Side-chain choices in an antibody Fv against interferon a3

The target is interferon a3 from Pseudocrenilabrinae: MVTWTGLLFVLCGALTSALCCDWLTHYKQPSKEARDLLTLMGDQLTEQHPSGHPVRFPKHLYKQMRNSEVESKLVFIRDSLQLIFCLYRHDNLSAAPWGADKTEGFLTVIHRQITELSACVSTNSPANSRLRSYYRTLANSTLSCSGCSTASWQLLRKETKLRLDQLELLVASIRVPASASRRRSAATQQQQQQQRDTDTISEDCF

The starting Fv, with each chain numbered sequentially: VH: QVQLQQSRAELARPGASVKMSCKASGYTGPFYLDQWVKQRPGQALEWIGYILPYFDYTKNNQKFKDKATLTADKSSSTAYMQLSSLTSDDSAVYYCAREVGYNTYWGQGTTLTVSS VL: DIVLTQSPAILSVTPGDSVSLSCRASQSVGNYLHWYQQRSHESPRLLITYANRLASGIPSRFSGNGSGTDFTLNINSVETEDFGMYFCQQDRRFPATFGGGTKLEIK

Co-folded model of the target and the binder:
């Protein structure tokens, strides 16, 4: 026998997780700070395609995410930021020409967004394998050669900016309907999925 | 609710080392930051550094780079700080704090007394 | 290092008064400015994060504003439990730094 009060707690909990995400109201400033730091890391990033494009982003996955539910979009954004964090904490970033202060500032801004987003979603599963494979390939193409070239550093920065721009567009596609309170039944379905609490993160990030 | 339990007060001699602990409960996810802060009586709080256990990343205040070593055990949700080559200037209360989302939770502090 | 200067050093008030505490940074910290309360013999307690975001469980009589270098903590209708020390902290640039504090005491 489920009481009316118990049902209301379940609905409020689900709404608080996804639709009451404080990060959504404040994301523009840290997103801009991250992109500004990328600009400060070197020469102007061009809009041209790199010659011999060595890393392909899984465009179909991003297209799927644009059509997905709010929580799936938030999970994709958090997982992408986590993978970007792993990319920039790489040991070979110590050789980057822009210096440790800019790398540390970038990591700080990225990590804080991860922690804020994690309060908005309940899923702790590993990121999509195609997304992880993209970032692994990017790391291998740009960071596996010691003392990497100017082209490698520019590719890393350009790809990172493209991914951050995609995430901002994905956030902009998140709409909270004016009648969100009248959709409490969808929030009940979300609660049943929140019992799975796995802390499994790859030891190598990717 | 996140709660942090710090290890007991320490009494040490100059030149020794101590290792303090900070055990968290109430949050079991991977996305948190554990930081350490020093407070001497009548002085401003001093930031020592932080650790991101699931990213295996630390950032130390340069002032403490040879004094404090930050480690963590993810499986027990416990952060550690080792202070080495103790002097009387190391006598203080040491706090750990955990950042999760927009909140920062503080332990009760560990008092270190270094006496000759 | 970024120096945070808090004023006044001591603020004596009667319960029910409304007060404002100032924190000034030596260089811009954007909105990376946080406010803490520390009662006698207690740990710090987060009140405001990112200049104006109220921390969980903190009463709405607390509020913050400012950006860049000038920040204010407001307490509307001070209650007896509010007396103690108040610190600002920045973490825009490392090392993170704290202000020297404002003591809020009963008149």

All structures and effects described here are model predictions, untested by experiment.

1. The first mutation is heavy-chain F55I, in CDR-H2. The phenylalanine rests against target Q82, F85, C86 and H111, with a backbone hydrogen bond to R89. The F55I form is predicted to grip the target far less tightly. No reliable pose emerges, but isoleucine probably cannot cover the surface that the flat ring does.

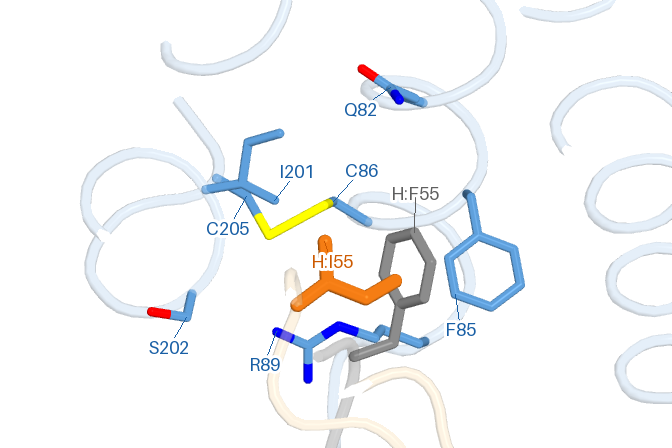
Heavy-chain F55I near target Q82, F85, C86 and R89, with the old side chain gray, the new one orange and target residues blue. Dashes in these pictures mark polar contacts in a single prediction; the text goes by what most predictions agree on, which may be fewer bonds.

2. Nearby, heavy-chain Y57I replaces a tyrosine lying against target F85 and L107. As a result, predicted affinity decreases sharply. The binder again cannot be placed with confidence; a branched aliphatic group seems a poor substitute for this ring too.

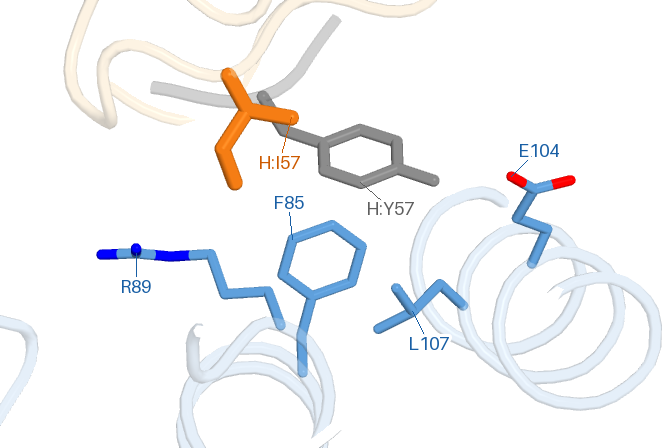
Heavy-chain Y57I, overlaid on the earlier pose, with target F85, R89, E104 and L107.

3. Heavy-chain F55I/Y102R repeats the first mutation and replaces a CDR-H3 tyrosine that touches target D22 and hydrogen-bonds to E116. Given this pair, the model expects greatly diminished binding. The pose is uncertain. Arginine might suit those acidic neighbors, but it does not rescue F55I, and its own effect is unknown.

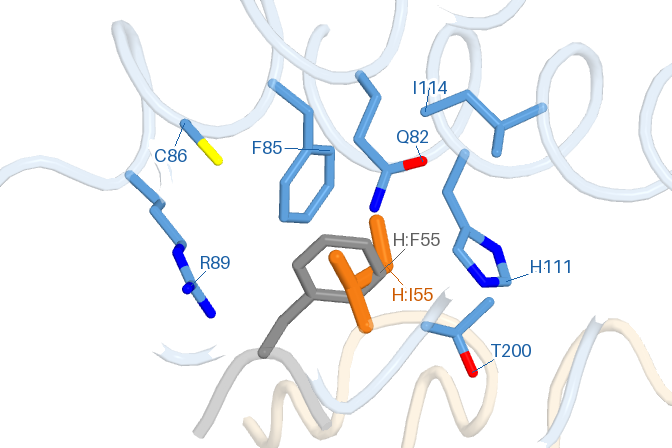
Heavy-chain F55I in the double mutant, with target Q82, F85, C86 and H111.

4. Heavy-chain F31Y adds a hydroxyl to a CDR-H1 ring set among target R78, Q82, I114, T115 and S118. With F31Y installed, the Fv is predicted to be a superior binder, and it replaces the starting design as the reference. Tyrosine keeps most of the packing and hydrogen-bonds to target Q82, probably helping by pairing with a polar group beside the ring. Heavy-chain Y50 also gains a hydrogen bond to target T108.

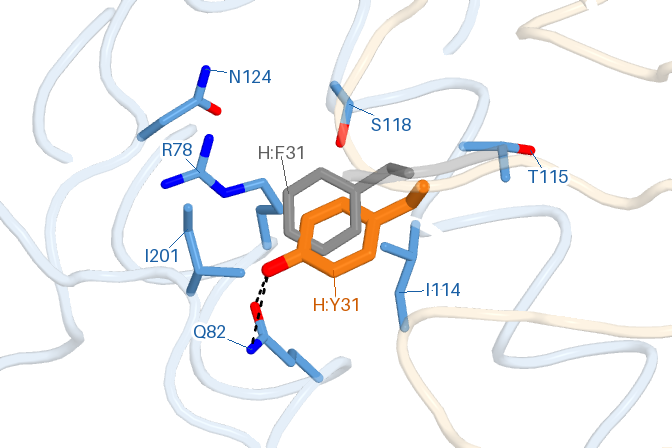
Heavy-chain F31Y with target R78, Q82, I114, T115 and S118.

5. Heavy-chain G29N changes a CDR-H1 glycine that has no lasting target contact. Once G29N is in the sequence, computed affinity is higher, and the mutation joins the reference. Asparagine meets target S118, while heavy-chain Y31 and Y54 gain packing against target R78 and Q82, respectively. A small polar side chain may help seat the loop.

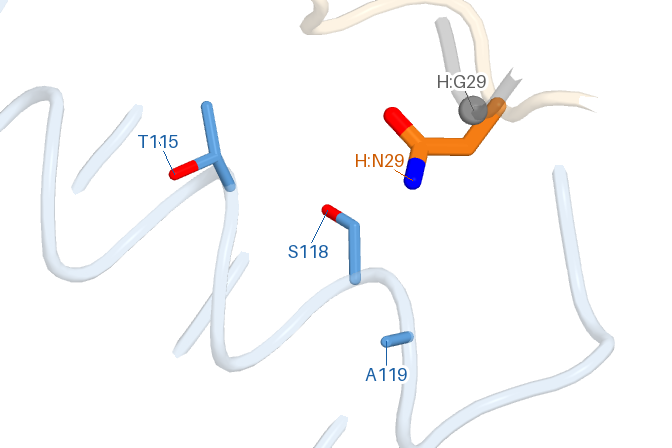
Heavy-chain G29N with target T115, S118 and A119.

6. Heavy-chain Y31F removes the hydroxyl that bonds to target Q82. In the model, the Y31F form grips the target less tightly, so tyrosine stays. The ring still meets target Q82, I114 and S118, but the Q82 hydrogen bond disappears, as does a salt bridge between heavy-chain K74 and target E203. Together with step 4, this suggests that the hydroxyl itself matters.

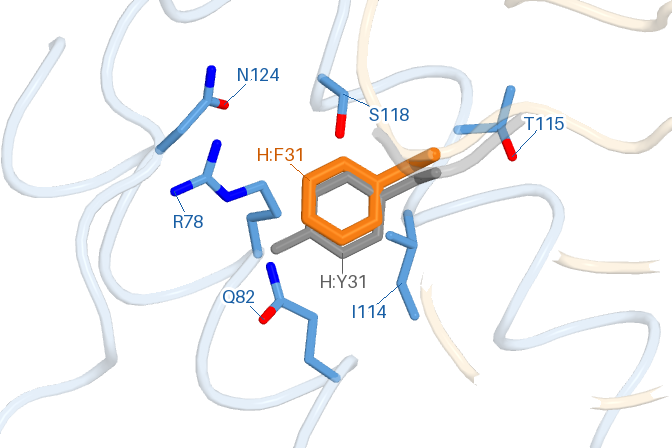
Heavy-chain Y31F with target R78, Q82, I114 and S118.

7. Heavy-chain Y57Q puts an amide in place of the ring now spanning target F85, R89 and L107. As a result, modelled affinity decreases steeply. Glutamine only grazes those residues, and new contacts elsewhere do not compensate. Both polar and aliphatic replacements have now fared badly, pointing to a need for aromatic surface.

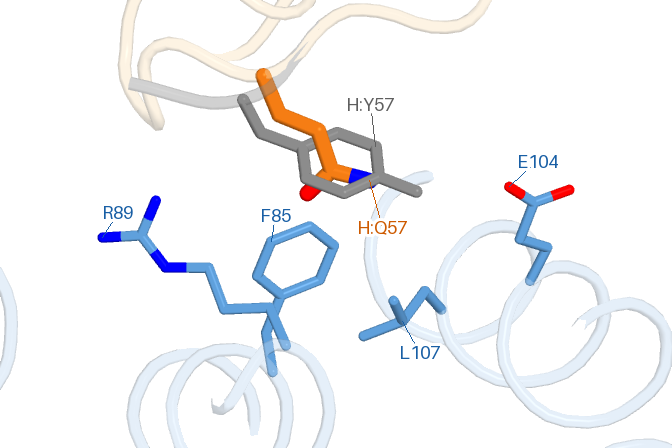
Heavy-chain Y57Q with target F85, R89 and L107.

8. Heavy-chain G101T enlarges a CDR-H3 glycine that brushes target T115 and E116. Given G101T, the model expects much weaker binding. Threonine hydrogen-bonds to the target T115 backbone and contacts E116, yet heavy-chain K59 loses its salt bridge to target E104. The branched side chain may distort a loop that needs glycine: a local gain can cost contacts elsewhere.

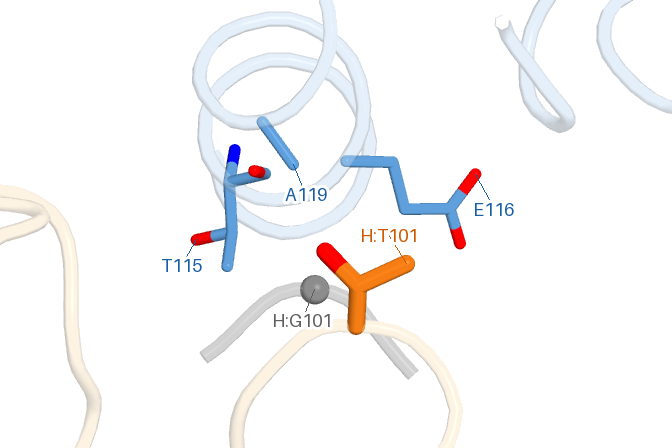
Heavy-chain G101T with target T115, E116 and A119.

9. Light-chain Y50H alters a CDR-L2 ring in faint contact with target R112 and E116. With Y50H installed, the Fv is predicted to be a roughly equivalent binder, and the reference stands. Histidine just reaches target E116, so little seems to depend on which ring sits here.

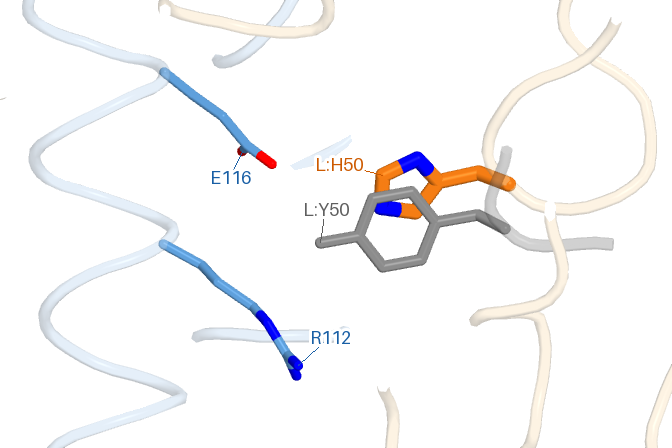
Light-chain Y50H with target R112 and E116.

10. Heavy-chain T104L changes a CDR-H3 residue without consistent target contact. Once T104L is in the sequence, expected affinity is far lower. Leucine does not engage the target either, so direct contacts cannot explain the drop. Light-chain D91 and F94 lose interactions with target R112 and T108, hinting at an indirect effect through loop shape.

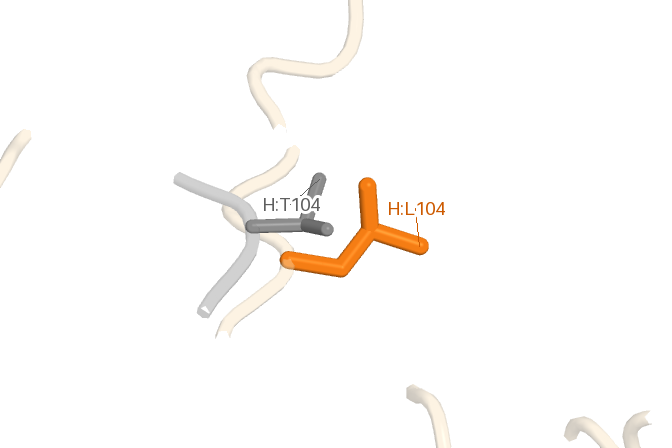
Heavy-chain T104L, with no target residue close enough to draw.

11. Heavy-chain L33A/V100G trims a CDR-H1 leucine lying against target H111 and a CDR-H3 valine with no stable contact. This form is predicted to grip the target more tightly and becomes the reference. Alanine skims target H111 and glycine skims T115. Light-chain Y50 now presses against target R112, although light-chain D91 loses its salt bridge there. Less bulk may let the loops settle better, but neither mutation can be credited alone.

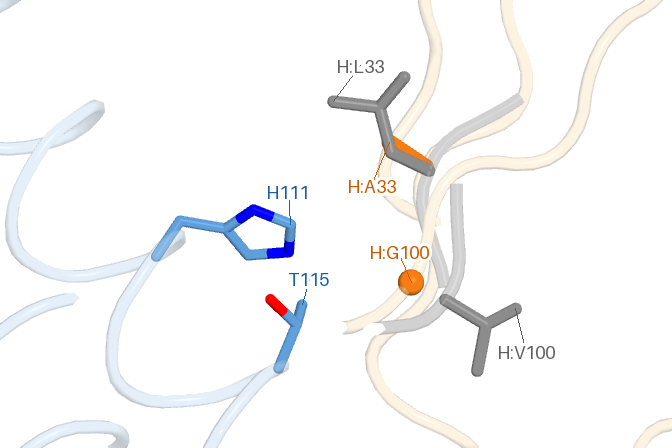
Heavy-chain L33A/V100G with target H111 and T115.

12. Heavy-chain N29F replaces the asparagine, now in light contact with target T115 and S118. As a result, predicted affinity decreases. Phenylalanine finds no steady partner, the pose shifts, and heavy-chain Y31 loses interactions with target H111 and I114. A large hydrophobic ring appears ill suited to this polar edge.

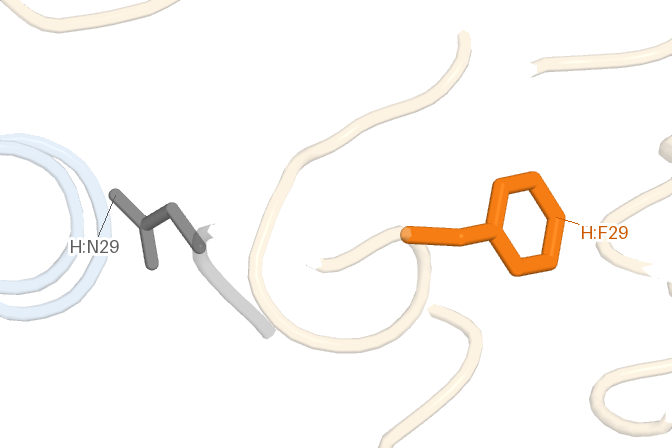
Heavy-chain N29F, with the earlier binder overlaid on the new pose and no target residue within drawing range.

13. Light-chain Y32E replaces a CDR-L1 tyrosine that hydrogen-bonds to target E33 and R112 and leans on T108. Given Y32E, the model expects diminished binding. Glutamate forms a salt bridge with target R112 but sits near the negative E33. Repulsion and lost ring packing probably outweigh the new ion pair.

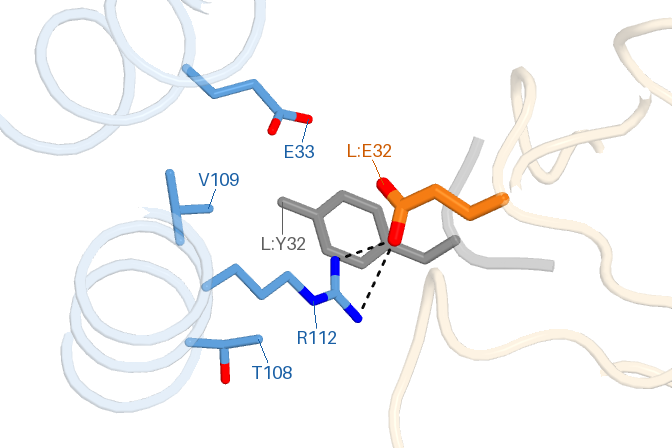
Light-chain Y32E with target E33, T108 and R112.

14. Light-chain R92G removes a CDR-L3 side chain that grazes target E33, L37 and G105. With R92G installed, the Fv is modelled as about equally good, and the reference keeps arginine. Glycine lightly contacts target R112, while other interactions come and go. The arginine apparently contributes little.

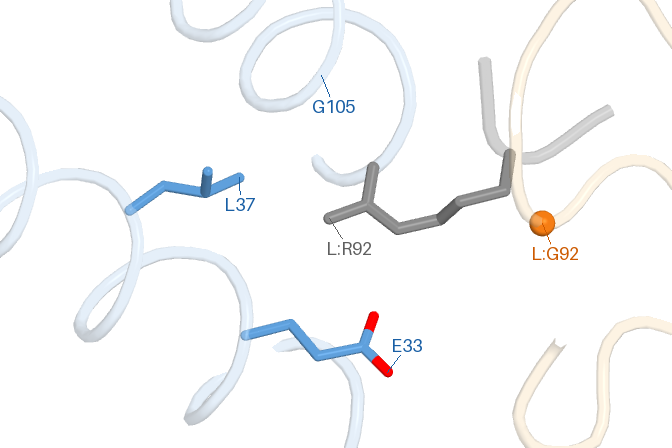
Light-chain R92G with target E33, L37 and G105.

15. Heavy-chain Y57D exchanges the ring on target F85, R89 and L107 for a short acid. Once Y57D is in the sequence, computed affinity is much lower. The binder adopts a different pose, with aspartate beside the like-charged target E33. As with isoleucine and glutamine, losing the ring is the likely cause.

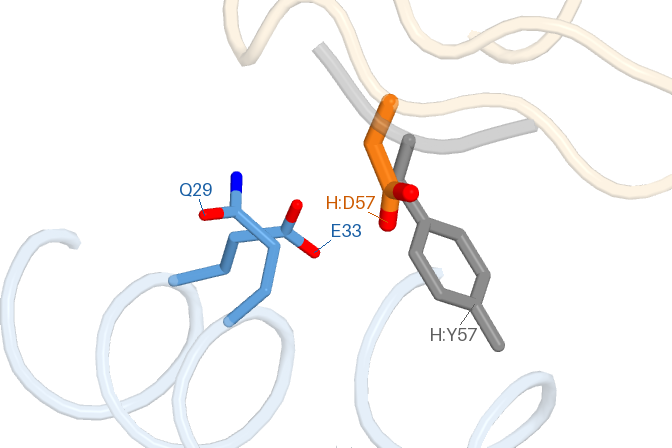
Heavy-chain Y57D with target Q29 and E33, the earlier binder overlaid on the new pose.

16. Heavy-chain F55E introduces a charge where phenylalanine meets target Q82, F85, C86, H111 and I114. The F55E form is expected to grip the target far less tightly. In a shifted pose, glutamate keeps the backbone bond to target R89 but loses C86, H111 and I114. Read alongside F55I, this suggests the site needs a ring's shape as well as its hydrophobicity.

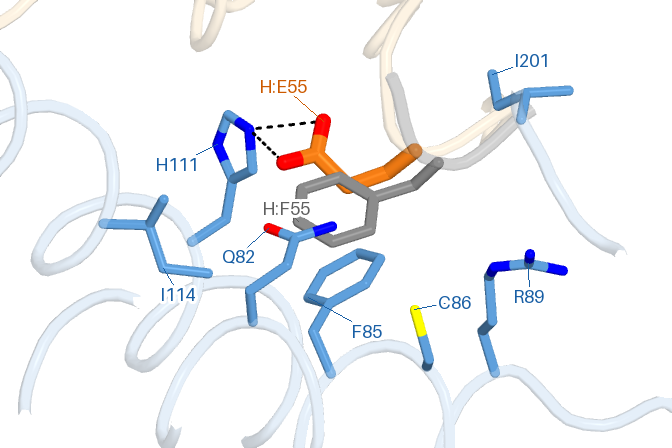
Heavy-chain F55E with target Q82, F85, C86, R89, H111 and I114.

17. Heavy-chain E99G removes a CDR-H3 acid with no persistent target contact. Predicted affinity roughly holds as a result, and the reference is unchanged. Glycine makes no regular contact either, so this side chain appears dispensable.

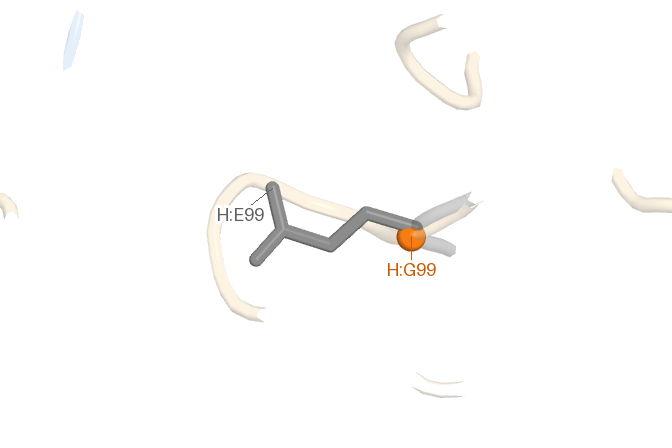
Heavy-chain E99G, with no target residue near enough to show.

The best design is the reference from step 11, carrying heavy-chain G29N/F31Y/L33A/V100G. It is predicted to bind far better than the start, with a confidently modelled interface.

Its sequence is: VH: QVQLQQSRAELARPGASVKMSCKASGYTNPYYADQWVKQRPGQALEWIGYILPYFDYTKNNQKFKDKATLTADKSSSTAYMQLSSLTSDDSAVYYCAREGGYNTYWGQGTTLTVSS VL: DIVLTQSPAILSVTPGDSVSLSCRASQSVGNYLHWYQQRSHESPRLLITYANRLASGIPSRFSGNGSGTDFTLNINSVETEDFGMYFCQQDRRFPATFGGGTKLEIK

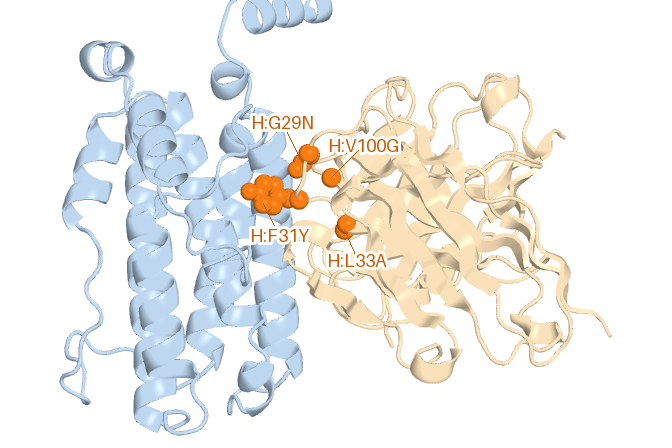
The final complex, with the target pale blue, the binder pale orange and heavy-chain G29N/F31Y/L33A/V100G as orange spheres.

Against this target, the predictions favor aromatic rings at heavy-chain 55 and 57, covering the helical surface around target F85, L107 and H111. They prefer tyrosine where packing and hydrogen bonding combine: at heavy-chain 31 beside target Q82, and at light-chain 32 beside target E33 and R112. Heavy-chain K59 and Y102 pair with target E104 and E116, though neither is tested alone.

Around these anchors, the predictions favor small residues: asparagine at heavy-chain 29, alanine at 33 together with glycine at 100, and the original glycine at 101 and threonine at 104. Light-chain 50 and 92 and heavy-chain 99 tolerate the changes tried. The model disfavors replacing the CDR-H2 rings at 55 and 57 with nonaromatic groups, placing an acid beside target E33, and adding bulk at heavy-chain 29, 101 or 104.